Scientist: The target is a DUF2442 domain-containing protein from Runella, possibly just one domain of it: MTQLQGYIGIQPTIKKIGFTSGGKMSVEFLDGRKIVTPLNRFPSIEKLSAQQRKAWQIIDGIMFSFVDCDEVYHISQLLGKDEFEK

The starting design is a 93-residue minibinder: HEKERLLARLRRLIHKAAPILVEHRSAKAEAAYGKEVSEADAQRVLQRVLERAEERLEELRKQEEITAEDVQELVDAVVEFVIEYILEVIAAQ

Backbone model:
């Protein structure tokens, strides 16, 4: 493996899910990266109560959901990459 | 009952996640080993994973309480089932 700058070739793996002031979702990765996103494109998460948001689940390091959420999300959806997998 | 409602939601979560996991892990295994995981094999893996997940859900039903840690362990176990069965498919070739 060649030494590349940035995160080329490094699979982002979820460490934890949080929610920031201002009502945004924060996804923190093991490698120190963090993605902060508004929830308007994640209505099934947006409708969860604060208590329900604490019950997040990490699935294989690359997906997440919540006990009371009917959707399963892949980390690629945070960056719009789902279209590449059709 | 609250416990039954939780178990039903966990089952729903697993049924949504497992097909995605099988597809993801099949693609990784094909790339890593240069062998194909057919759609028929993937469906058999999925059915076995869901059967094992049901066994784990029944184990949880027997507990007095189901903790957040139990839920994450169940999810982790499903991931392990997927990996195990995909590798069996690869090894059988």
């Amino acid at each position: 493996m060649t030494q590349l700058q940035g995160y080329i070739g490094i699979q982002p793996t979820i460490k934890k899910i949080g929610f920031t002031s201002g009502g945004k979702m924060s996804v923190e990765f093991l490698d120190g990266r963090k993605i902060v996103t508004p929830l308007n494109r994640f209505p099934s998460i947006e409708k969860l109560s604060a208590q329900q948001r604490k019950a997040w689940q990490i699935i294989d390091g690359i997906m997440f959901s919540f006990v009371d959420c009917d959707e399963v999300y892949h980390i690629s959806q945070l960056l719009g990459k789902d279209e590449f997998e059709k | 009952h609250e416990k039954e409602r939780l178990l039903a939601r966990l089952r729903r979560l697993i049924h949504k996640a497992a097909p995605i996991l099988v597809e993801h892990r099949s693609a990784k295994a094909e790339a890593a080993y240069g062998k194909e995981v057919s759609e028929a094999d993937a469906q058999r893996v999925l059915q076995r994973v869901l059967e094992r997940a049901e066994e784990r859900l029944e184990e949880l039903r027997k507990q007095e309480e189901i903790t957040a840690e139990d839920v994450q362990e169940l999810v982790d176990a499903v991931v392990e089932f997927v990996i195990e069965y995909i590798l069996e498919v690869i090894a059988a070739q």

Where do they meet?

Colleague: The binder's helices 1 and 3 lie against target strands bearing Gln57, Ile59, Ile62 and Met63, and against loops bearing the acidic Asp60, Asp68 and Asp70. All structures and binding effects here are model predictions, not laboratory measurements.

Scientist: Each mutation goes into the best design so far, the incumbent. What does Val79Tyr in helix 3 do?

Colleague: Predicted affinity decreases sharply. Valine rests against the target's Asp60, but with tyrosine the binder cannot be placed reliably. The ring may be too bulky.

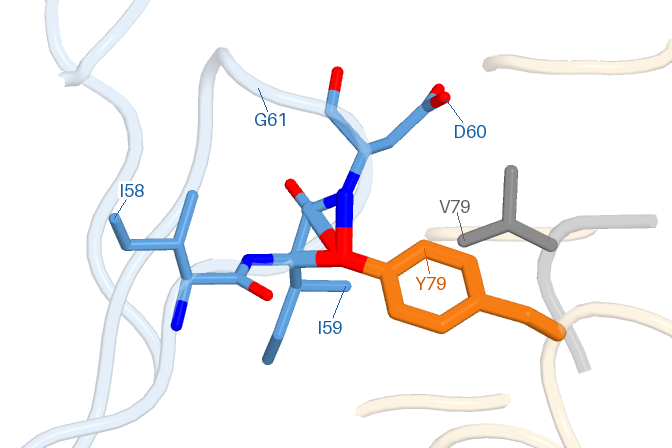
Val79Tyr near target Ile59 and Asp60, with the old side chain gray, the new one orange and target residues blue. Here and below, any dashes link polar atoms that lie close in one sampled model; the discussion ignores those that don't recur across predictions.

Scientist: And Arg25His, in helix 1?

Colleague: It decreases predicted affinity. Arginine forms a salt bridge with target Asp60, whereas histidine hydrogen-bonds to it and touches target Tyr7. Binder Lys28 and Ala29 also reach Tyr7, but that apparently cannot replace the charge pairing.

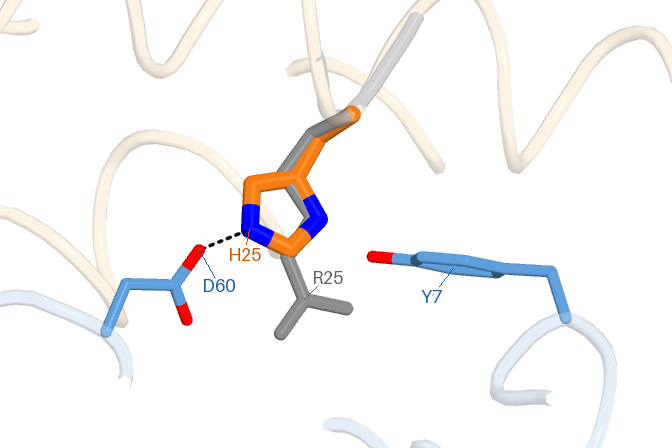
Arg25His with target Tyr7 and Asp60, the old binder superimposed on the new pose.

Scientist: What about Val79His?

Colleague: There is a large decrease in predicted affinity. Valine's fit against target Asp60 gives way to an uncertain binding arrangement. As with tyrosine, I suspect a ring is hard to accommodate.

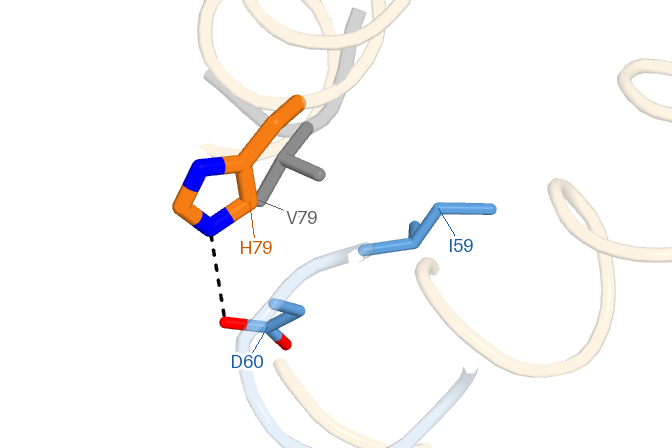
Val79His beside target Ile59 and Asp60.

Scientist: How does Arg25Thr fare?

Colleague: Predicted affinity decreases steeply, and no dependable complex emerges. Threonine is short and neutral, so it probably offers nothing in place of arginine's bridge to target Asp60.

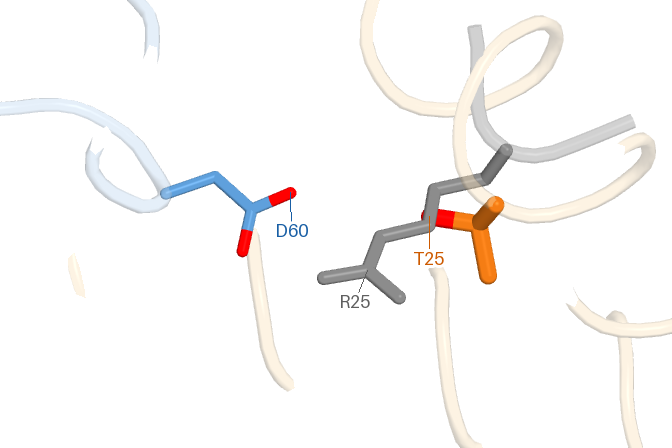
Arg25Thr and the target's Asp60.

Scientist: What happens with Val79Leu?

Colleague: Predicted affinity decreases, though less than with the rings. Leucine still touches target Asp60, and binder Ile20 gains target Phe84, but binder Ala17 loses target Ile59. Even a little extra bulk may shift the helices.

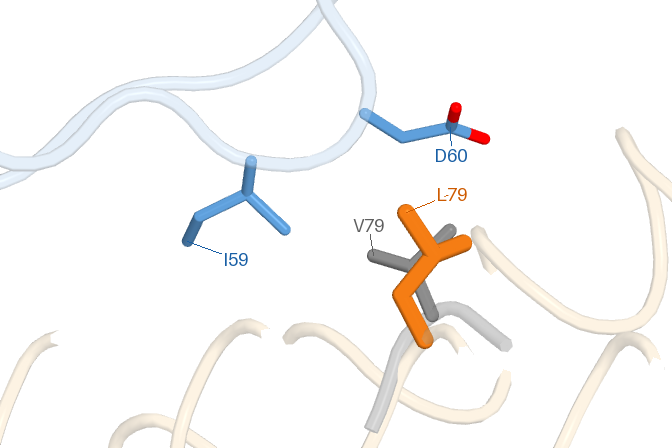
Val79Leu next to target Ile59 and Asp60.

Scientist: And Arg12Asn in helix 1?

Colleague: Predicted affinity is essentially unchanged, so the starting design remains the incumbent. Arginine's salt bridge to target Asp70 disappears, and asparagine finds no lasting partner. The bridge may be dispensable because binder Arg9 also pairs with Asp70.

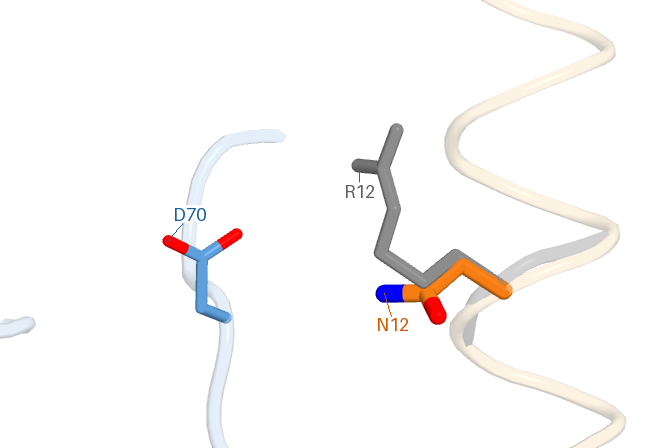
Arg12Asn with the target's Asp70.

Scientist: What does Ala17Val do in that helix?

Colleague: It increases predicted affinity, making this design the incumbent. Alanine touches target Ile59, while valine nestles against target Met63 and Val72, plausibly filling a hydrophobic space better. Binder Leu13 now reaches that Val72 too. Binder Arg9 gains a hydrogen bond to the backbone of target Val67, while binder Lys16 loses its bond to the backbone of target Asp70.

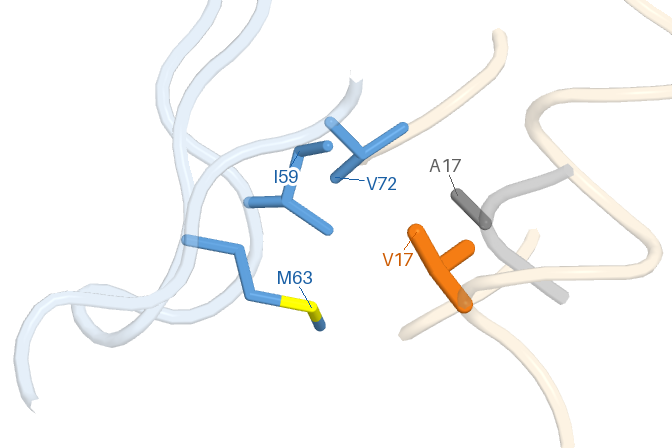
Ala17Val among target Ile59, Met63 and Val72.

Scientist: How about His24Leu, further along helix 1?

Colleague: Predicted affinity decreases. Histidine lies against target Ile62, but leucine meets target Met63 instead. Other contacts rearrange: binder Leu6 gains target Val67, while binder Leu13 loses target Val72 and binder Lys16 loses a salt bridge to target Glu71. Histidine may help keep the helix seated.

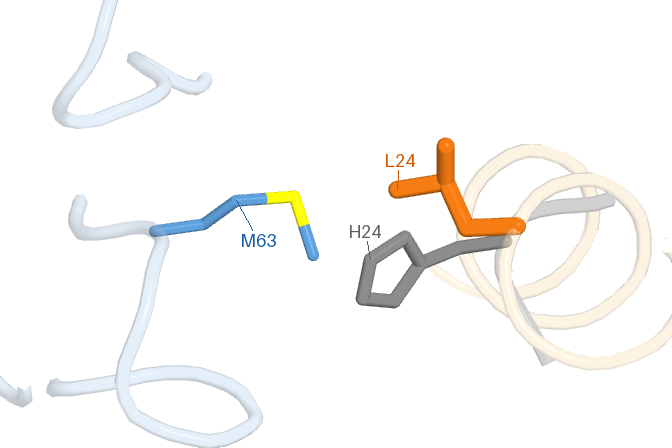
His24Leu with target Met63, the old binder overlaid on the new pose.

Scientist: And Leu13Lys, also in helix 1?

Colleague: Predicted affinity increases, and the incumbent now carries this mutation alongside Ala17Val. Leucine only touches target Val72. Lysine keeps that contact and adds hydrogen bonds to the target's Gln57 and Ser65 and the backbone of its Phe66 and Cys69. A long carbon chain ending in an amino group seems to satisfy both the greasy and polar parts of this spot, outweighing losses such as binder Arg9's bond to target Val67.

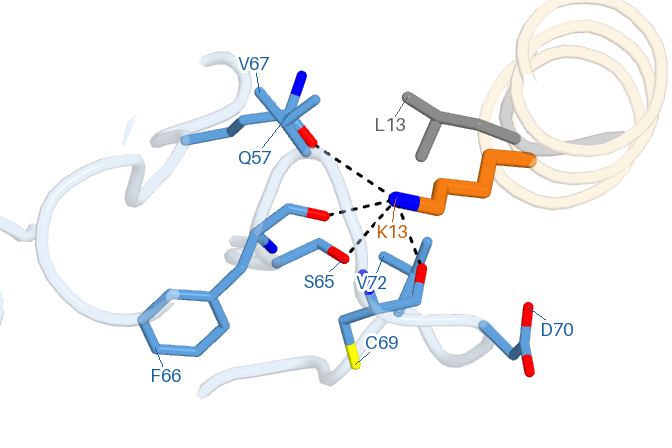
Leu13Lys amid target Gln57, Ser65, Phe66, Cys69 and Val72.

Scientist: What comes of Ala68Glu in the binder's helix 3?

Colleague: Predicted affinity holds about level, and the incumbent stays. Alanine only grazes target Val67. Glutamate makes fuller contact but gains no charged partner, which may be why it adds little.

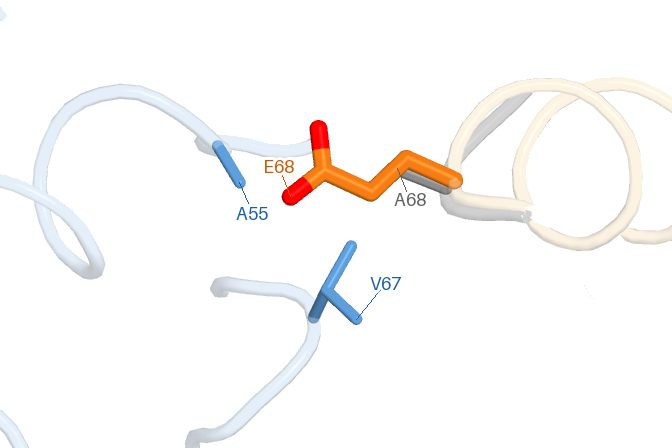
Ala68Glu near target Ala55 and Val67.

Scientist: And Arg25Tyr?

Colleague: That decreases predicted affinity. Tyrosine touches and hydrogen-bonds to target Asp60, but the salt bridge is gone, and binder Leu21 loses target Ile59 as binder Val17 gains it. Together with histidine and threonine, this suggests that a hydrogen bond limits the damage but Asp60 prefers a positive partner.

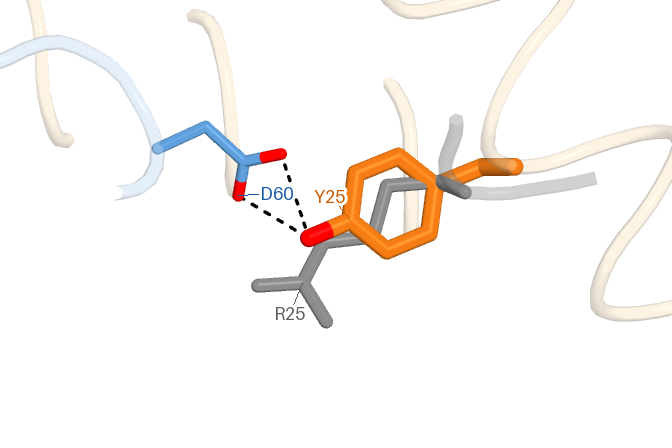
Arg25Tyr alongside the target's Asp60.

Scientist: What about Ile20Leu in helix 1?

Colleague: Predicted affinity hardly moves, so isoleucine stays. Both side chains lie against target Met63 and Phe84, and leucine also reaches target Glu83. Either hydrophobic shape appears to cover this patch adequately.

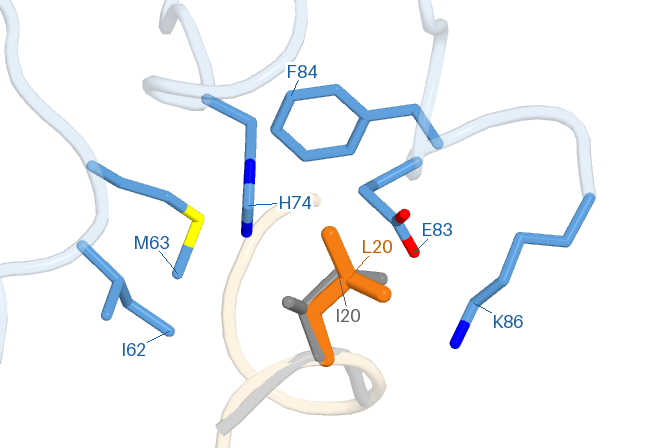
Ile20Leu with target Met63, Glu83 and Phe84.

Scientist: How does Val75Tyr in helix 3 turn out?

Colleague: Predicted affinity increases, and the mutation joins the incumbent. Valine touches target Ile59, while tyrosine spans both Ile59 and Gln57, probably burying more of the strand. Binder Ala68 and Val71 also pick up target Ala55 and Gln57, respectively. Binder Arg9 regains its bond to target Val67, although binder Lys13 loses its bond to target Gln57.

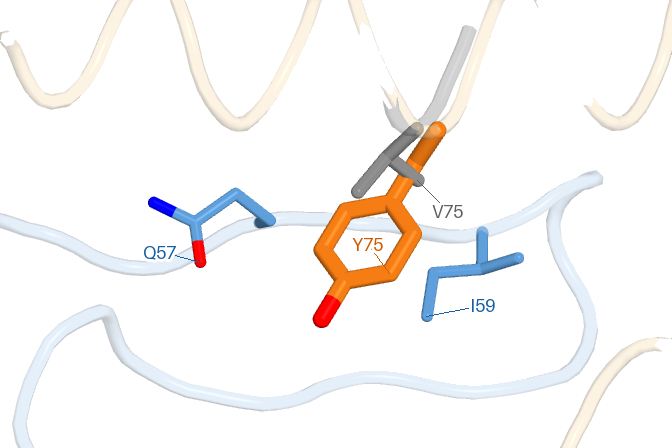
Val75Tyr beside target Gln57 and Ile59.

Scientist: And Arg9Lys in helix 1?

Colleague: The design has about the same predicted affinity, so arginine is kept. Arginine bridges to target Asp68 and Asp70 and hydrogen-bonds to the backbone of target Val67. Lysine keeps the Asp70 bridge and bonds to the backbone of Asp68 instead. Positive charge may matter more here than exact geometry.

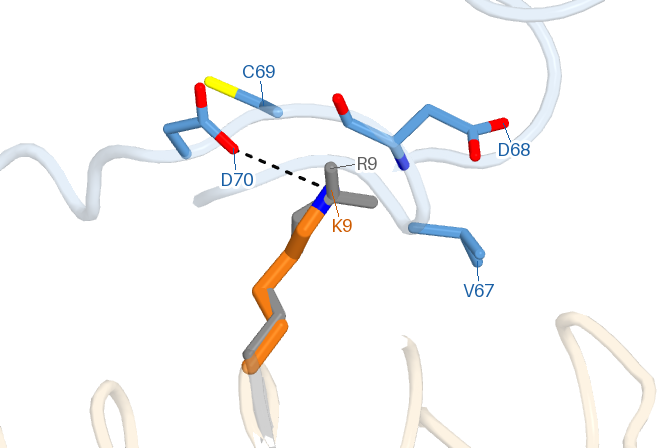
Arg9Lys by the target loop from Val67 to Asp70.

Scientist: What does Ala68Leu do?

Colleague: It leaves predicted affinity much the same and is not carried forward. Leucine touches target Ala55 just as alanine does, so the added bulk finds no new partner.

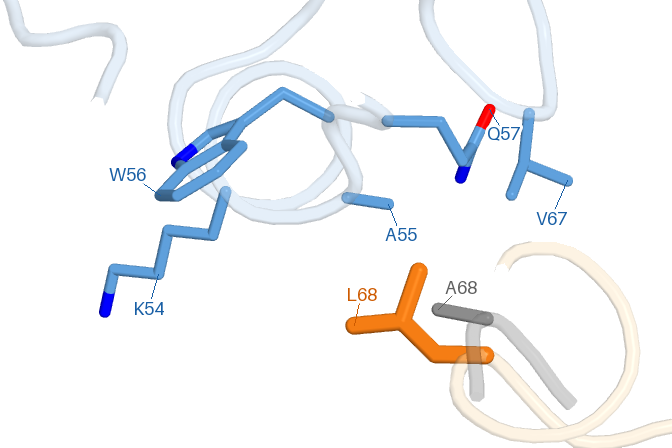
Ala68Leu near target Ala55, Gln57 and Val67.

Scientist: And Ala68Pro?

Colleague: Again predicted affinity shows no real change. Proline keeps the contact with target Ala55 and adds target Val67. It often disrupts helices, but is presumably tolerated this close to the start of helix 3.

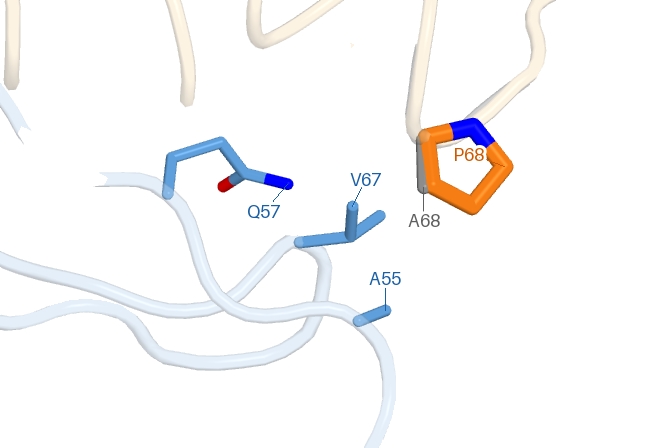
Ala68Pro with target Ala55, Gln57 and Val67.

Scientist: Which design is best overall?

Colleague: The incumbent with Ala17Val, Leu13Lys and Val75Tyr. Its interface is modelled with confidence, and its predicted affinity is far above the starting design's: HEKERLLARLRRKIHKVAPILVEHRSAKAEAAYGKEVSEADAQRVLQRVLERAEERLEELRKQEEITAEDVQELYDAVVEFVIEYILEVIAAQ

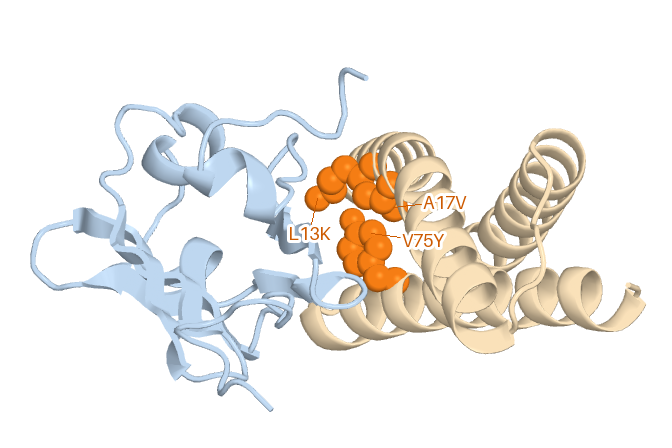
The final complex, with the target pale blue, the binder pale orange and side chains that differ from the start as orange spheres.

Scientist: So what does this target want from a binder?

Colleague: The predictions favor a hydrophobic center with positive charges around it. Binder Val17, Ile20 and Leu21 cover the target's Ile59, Met63, Val72 and Phe84, with leucine serving equally well at position 20. Binder Tyr75 lays a broad ring over target Gln57 and Ile59. Binder Lys13 supplies a long hydrogen-bond donor for target Ser65 and the nearby backbone. Target Asp60 is best met by arginine at binder position 25, and the acidic loop around target Asp70 by arginine or lysine at binder position 9.

Binder position 68 tolerates varied side chains, and position 12 can spare its charge. The predictions argue against giving up Arg25, replacing His24 with leucine, or enlarging Val79, especially to a ring.